Q: The target is a GNAT family acetyltransferase from Ruminococcus, possibly just one domain: MRKNPASEVYDIPQYTYFEFGNTFTGSYGKLSYKIIPGENFTVQIWHSRLCSELADIEEEQTYPMTEDGFHEMLRWLETKAPTGK

The starting binder is a nanobody: DVQLVESGGGLVQPGGSLRLSCAASGFTFSSYNMGWFRQAPGKEREFIGAISYSTGNAYYAVSEKGRFTISRDNSKNTLYLQMNSLRPEDTAVYYCAALSGGFDPGYEGYDIAYWGQGTLVTVSS

A model of the two together, with the target as the first chain:
Amino acid sequence: MRKNPASEVYDIPQYTYFEFGNTFTGSYGKLSYKIIPGENFTVQIWHSRLCSELADIEEEQTYPMTEDGFHEMLRWLETKAPTGK
Amino acid sequence: DVQLVESGGGLVQPGGSLRLSCAASGFTFSSYNMGWFRQAPGKEREFIGAISYSTGNAYYAVSEKGRFTISRDNSKNTLYLQMNSLRPEDTAVYYCAALSGGFDPGYEGYDIAYWGQGTLVTVSS
Repeated sequence: MRKNPASEVYDIPQYTYFEFGNTFTGSYGKLSYKIIPGENFTVQIWHSRLCSELADIEEEQTYPMTEDGFHEMLRWLETKAPTGK
Repeated sequence: DVQLVESGGGLVQPGGSLRLSCAASGFTFSSYNMGWFRQAPGKEREFIGAISYSTGNAYYAVSEKGRFTISRDNSKNTLYLQMNSLRPEDTAVYYCAALSGGFDPGYEGYDIAYWGQGTLVTVSS
């Protein structure tokens, strides 16, 4: 488990992980997501246990490849988490 | 042909400083995460740090004590290692490397695409 995740909801690495060109795939309940660094961040979500290559991607967003863009992406992804008041 | 050629090594007294250079050719330098390593006599090769191809920000191994600075100049296809406050324990052959793919700063995880041939640094009175 990550000692210092970038999100309060998801076990996502910090921005520096992505600066080095790493992709990241994770899940929260039935929600699956993939974060792809590049000229921009691309984030994809779907609801199944299939990997991203086999799944029907439900939503895809892009954000600037900057620290601010990364945190904006995380805020959006947090709106997708199952609600559990 | 891919080449990574380190230079700037030599004999230096304790407390001194040295700047190593790594000249790259035969590949698109600006597309690679780069790293510095060293190997002291009788020891395994040790990771010093890596520098991002995209932002130019560097990660330093947990064992390093803030005496080293990694930088790069993509216009000159050159990677640098600035070493300050050198100690006899820093005596080693220093290697630059091009990383294949990403670098995971959480686990210091990497794979190497290309190694340099090394430059010897000796820190002694």

How does it sit on the target?

A: Numbering sequentially along each chain, without an antibody scheme, binder Asn33 in CDR1, Ala50 and Tyr59 in CDR2, and Phe103 in CDR3 gather around Phe20 on a target helix. CDR2 also hydrogen-bonds to target Glu19, while CDR3 rests against target Thr16 and Tyr17. All structures and binding changes here are computed, not measured.

Q: Binder Phe103 lies against target Phe20, and its backbone hydrogen-bonds to target Asn22. Would binding be better or worse after p.Phe103Ile?

A: Far worse, by prediction, and no reliable pose emerges. A branched side chain may be a poor substitute for a flat ring against another aromatic.

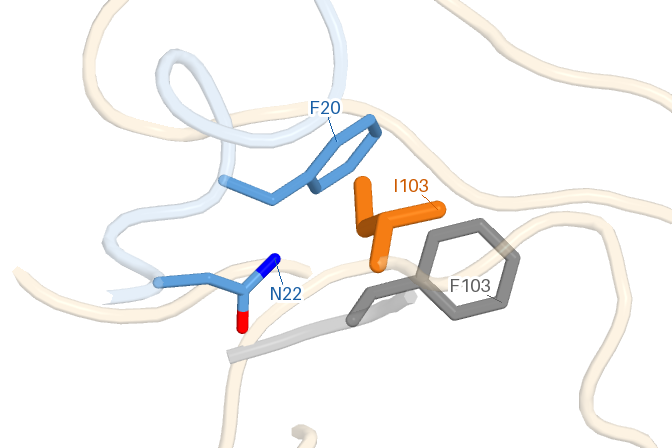
Binder p.Phe103Ile is overlaid on the earlier pose, with the old side chain gray, the new one orange, and target Phe20 and Asn22 blue. Only one of the repeated predictions is pictured each time, with dashes for its possible hydrogen bonds; the text goes by what most predictions agree on, which may be fewer bonds.

Q: In CDR2, Asn57 hydrogen-bonds to target Glu19. Can I order p.Asn57Tyr without worrying about losing binding?

A: Yes, predicted binding holds steady. Tyrosine contacts target Thr16, Glu19 and Phe20, but binder positions 57 and 52 lose their hydrogen bonds to Glu19. Gains and losses may cancel, and the starting design stays.

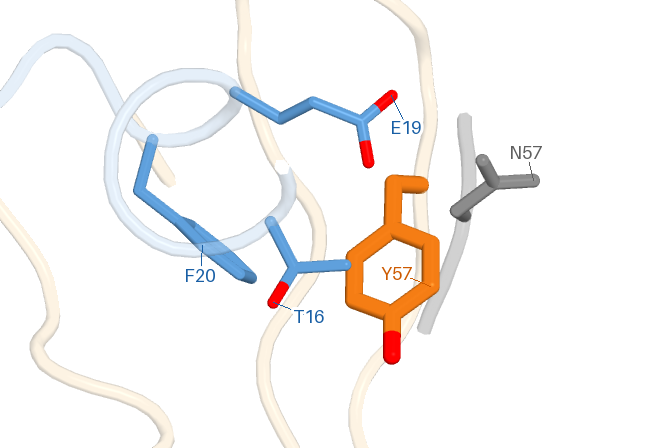
Binder p.Asn57Tyr appears with target Thr16, Glu19 and Phe20.

Q: Thr55, also in CDR2, touches target Glu19 and hydrogen-bonds to it. Does p.Thr55Arg strengthen binding?

A: No, predicted binding gets weaker, and the pose is uncertain. Although arginine complements glutamate's charge, this spot may need threonine's short reach.

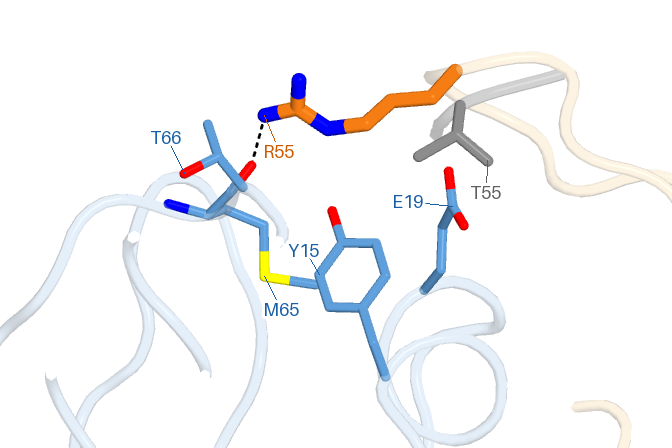
Binder p.Thr55Arg appears with target Tyr15, Glu19, Met65 and Thr66.

Q: Ser54 in CDR2 hydrogen-bonds to the backbone of target Glu19, and binder Phe103 meets target Phe20. Relative to the best design so far, is p.Ser54Gly with p.Phe103Tyr tighter or looser?

A: Much looser, as modelled. With no dependable pose, this trial cannot apportion the loss between the mutations.

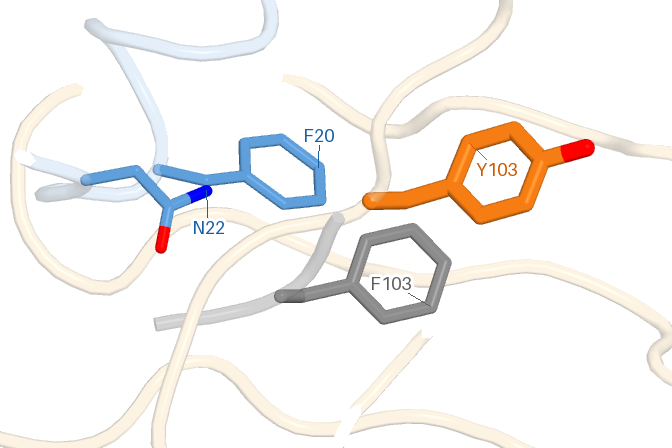
Binder p.Phe103Tyr is shown beside target Phe20 and Asn22.

Q: Binder Asn33 touches target Phe20 and hydrogen-bonds to its backbone. Would binding be better or worse with p.Asn33Met plus p.Phe103Trp, which changes the ring contacting that same residue?

A: The prediction is far worse, without a settled pose. Both side chains grow and might crowd target Phe20, but neither mutation is isolated.

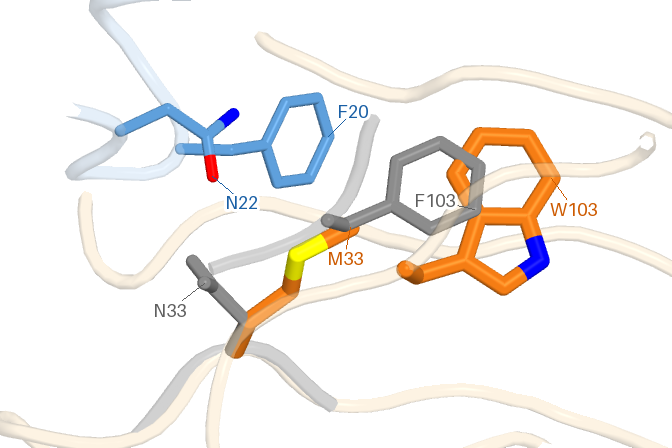
Binder p.Asn33Met and p.Phe103Trp are overlaid on the earlier pose near target Phe20 and Asn22.

Q: Can I safely order p.Phe103Tyr alone, at that contact with target Phe20 and Asn22?

A: No, binding is expected to drop, and the binder cannot be placed reliably. The added hydroxyl may suit this nonpolar contact poorly. The loss is smaller than when p.Ser54Gly accompanies it, suggesting that glycine adds a cost in that pairing.

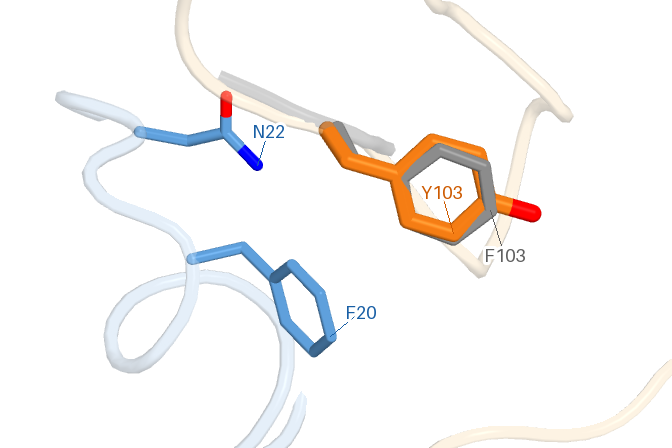
Binder p.Phe103Tyr appears with target Phe20 and Asn22.

Q: Ser52 in CDR2 contacts target Glu19 and Phe20, hydrogen-bonding to the former's backbone. Asp104 in CDR3 leans on target Tyr17. Does p.Ser52Phe with p.Asp104Ala strengthen binding?

A: No, computed binding is much weaker, and the pose is unresolved. A ring may not fit where serine sits, though losing the aspartate could also matter.

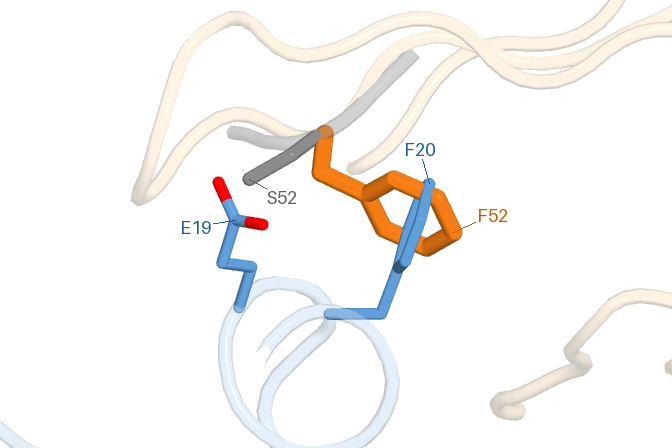
Binder p.Ser52Phe is overlaid on the earlier pose near target Glu19 and Phe20.

Q: Returning to binder Asn33 and its bond to the target Phe20 backbone, is p.Asn33Leu tighter or looser?

A: Looser, by prediction, with no trustworthy pose. Leucine is roughly asparagine's size, but its side chain cannot hydrogen-bond, which suggests the polar amide matters.

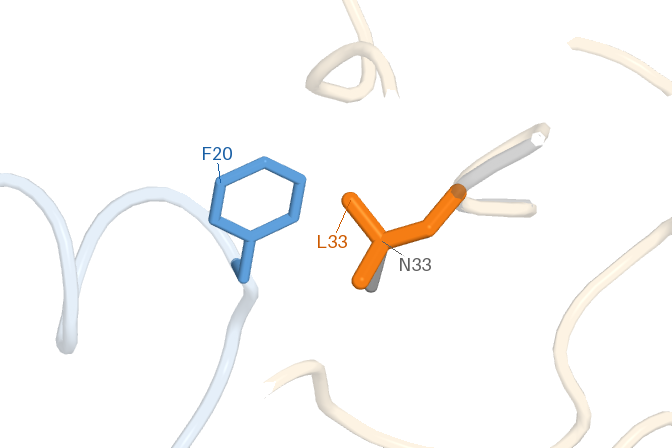
Binder p.Asn33Leu is overlaid on the earlier pose beside target Phe20.

Q: Gly109 in CDR3 makes no consistent contact with the target. Would binding be better or worse after p.Gly109Thr?

A: Better, as predicted, so this becomes the best design so far. Threonine makes no lasting contact either, but binder Asp104 gains a salt bridge to target Arg2. Replacing flexible glycine may steady the loop in a shape that allows this pairing.

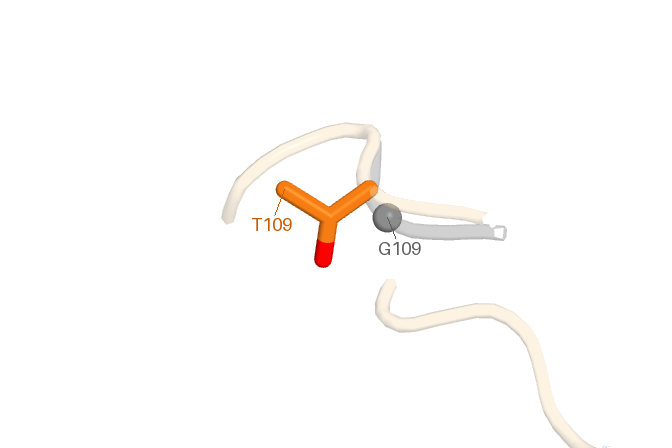
Binder p.Gly109Thr is shown with no target residue close enough to draw.

Q: In that design, binder Asn57 touches and hydrogen-bonds to target Glu19, while Gly106 in CDR3 grazes target Arg2. Can I add p.Asn57Tyr and p.Gly106Glu without losing binding?

A: Yes, predicted binding improves greatly, and both carry forward. Binder Glu106 forms a salt bridge with target Arg2 and hydrogen-bonds to the backbone of target Lys3 and Asn4. Binder Tyr57 covers target Thr16, Glu19 and Phe20. Binder Pro105 also reaches that phenylalanine, while binder Ser52 and Thr55 lose their packing against the glutamate. Since tyrosine alone is neutral in the starting design, Glu106 probably drives the gain by engaging the target's positively charged N-terminal loop, though the mutations may cooperate.

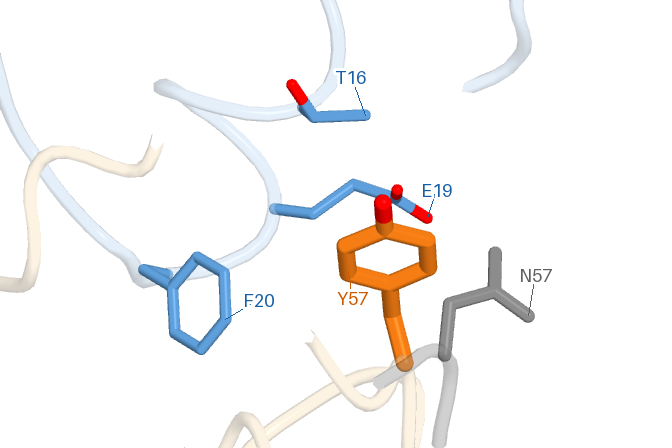
Binder p.Asn57Tyr is shown among target Thr16, Glu19 and Phe20.

Q: With binder Tyr57 now against target Thr16, Glu19 and Phe20, does p.Tyr57Arg strengthen binding?

A: No, modelled binding stays about the same. Arginine contacts target Thr16 and forms a salt bridge with target Glu19, against which binder Thr55 packs again. However, binder positions 57 and 105 lose contact with target Phe20. The trade seems even, and tyrosine stays.

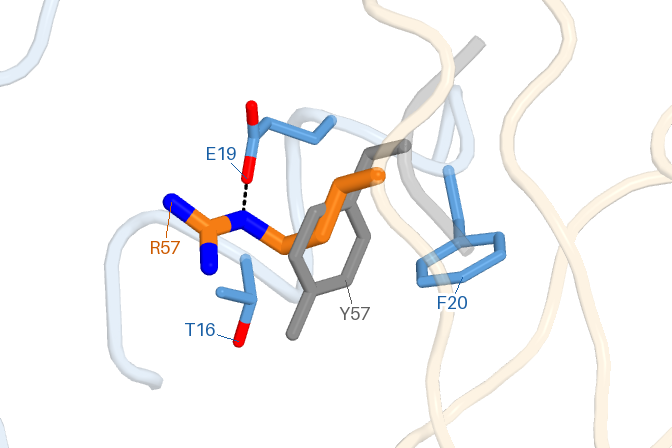
Binder p.Tyr57Arg appears with target Thr16, Glu19 and Phe20.

Q: Gly102 in CDR3 only brushes target Phe20 and Asn22, the partners of binder Phe103. Relative to the best design so far, is p.Gly102Ile with p.Phe103Tyr tighter or looser?

A: Looser, by prediction. Isoleucine reaches target Tyr17 and Asn22, tyrosine keeps phenylalanine's contacts, and binder Thr55 regains packing against target Glu19. These contacts do not explain the loss, though it agrees with the trial of p.Phe103Tyr alone.

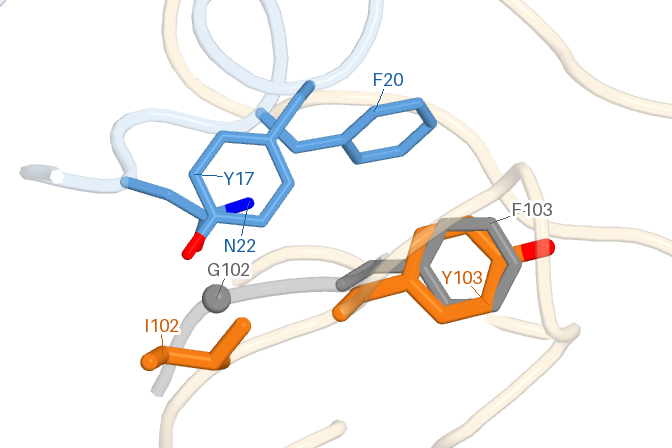
Binder p.Gly102Ile and p.Phe103Tyr appear with target Tyr17, Phe20 and Asn22.

Q: Tyr53 in CDR2 rests on target Gly21. Would binding be better or worse after p.Tyr53Gln?

A: Neither, it is expected to be similar. Glutamine finds no stable partner, so the ring's contact probably contributes little. The mutation is not kept.

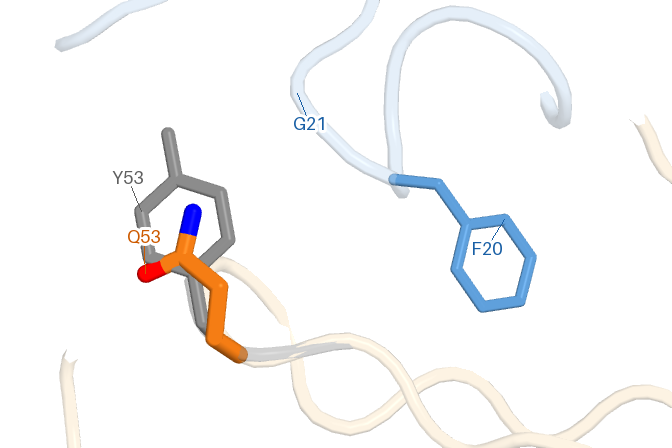
Binder p.Tyr53Gln is shown near target Phe20 and Gly21.

Q: Binder Tyr59 presses against target Phe20. Can I order p.Tyr59Leu without risking binding?

A: No, predicted binding drops sharply. Leucine hardly reaches target Phe20, suggesting that hydrophobicity is insufficient without the ring's length and broad face.

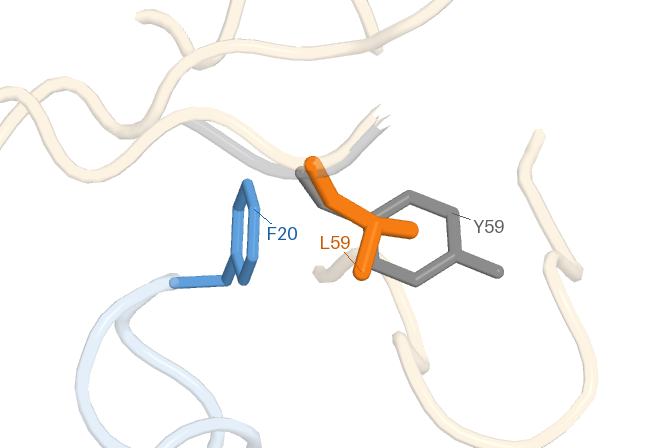
Binder p.Tyr59Leu appears beside target Phe20.

Q: Binder Ser54 still hydrogen-bonds to the target Glu19 backbone. Does p.Ser54Leu strengthen binding?

A: Yes, it strengthens predicted binding and is kept. Leucine gives up that bond but nestles against target loop residues Pro37, Gly38 and Met65, while binder Thr55 packs against target Glu19 again. Covering this largely nonpolar patch plausibly outweighs the lost bond, a compensation glycine cannot offer.

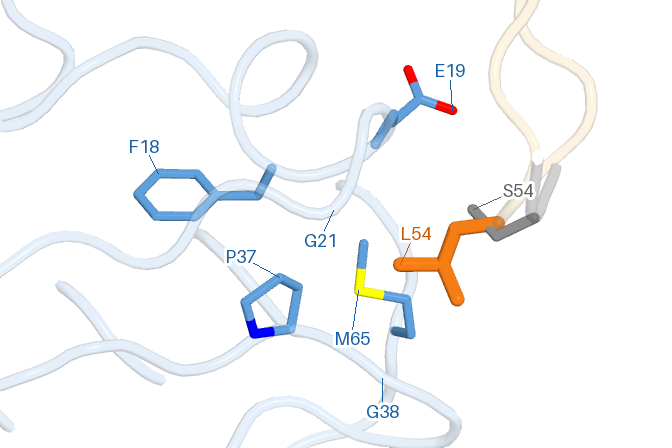
Binder p.Ser54Leu appears with target Phe18, Glu19, Gly21, Pro37, Gly38 and Met65.

Q: Binder Asn33 retains its packing against target Phe20 and its bond to that backbone. Is p.Asn33Tyr tighter or looser than the best design so far?

A: Far looser, as computed, with no convincing pose. As with leucine, losing the amide probably hurts, and the ring may add crowding.

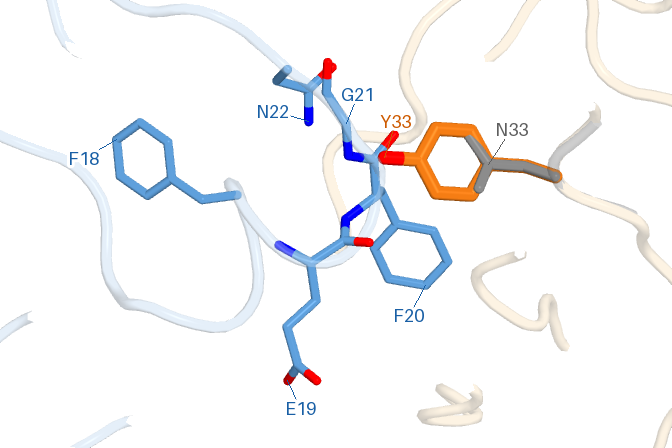
Binder p.Asn33Tyr is overlaid on the earlier pose near target Phe18, Glu19, Phe20, Gly21 and Asn22.

Q: Which design ranks best overall?

A: The one carrying p.Ser54Leu, p.Asn57Tyr, p.Gly106Glu and p.Gly109Thr. It is predicted to bind far better than the start, with a confidently modelled interface.

Its sequence is: DVQLVESGGGLVQPGGSLRLSCAASGFTFSSYNMGWFRQAPGKEREFIGAISYLTGYAYYAVSEKGRFTISRDNSKNTLYLQMNSLRPEDTAVYYCAALSGGFDPEYETYDIAYWGQGTLVTVSS

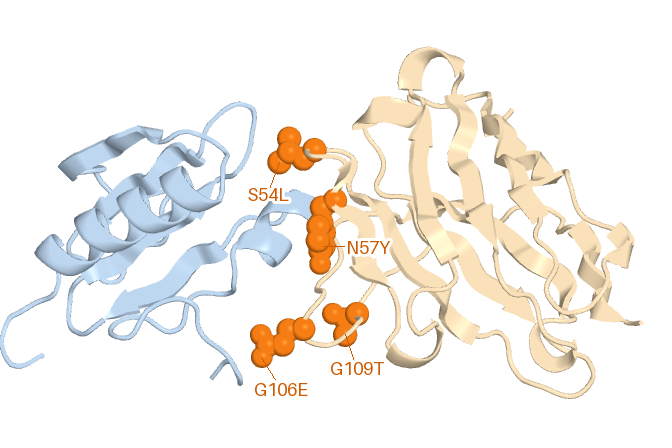
The whole complex shows the target in pale blue and the binder in pale orange, with side chains that differ from the start as orange spheres.

Q: What does this target want from a binder?

A: The predictions favor surrounding target Phe20 with binder Tyr59 and Phe103, while binder Asn33 hydrogen-bonds to its backbone. Beside target Glu19, they favor the binder's small, polar Ser52 and Thr55. At the edges, they reward hydrophobic Leu54 against target Pro37 and Met65, and acidic Asp104 and Glu106 facing target Arg2, apparently helped indirectly by binder Thr109. Binder positions 53 and 57 are more forgiving.

In the binder, they argue against leucine at 59, arginine at 55, nonpolar or bulky replacements at 33, and exchanging Phe103 even for tyrosine. A large ring at 52 is also suspect, though that evidence comes only from paired mutations.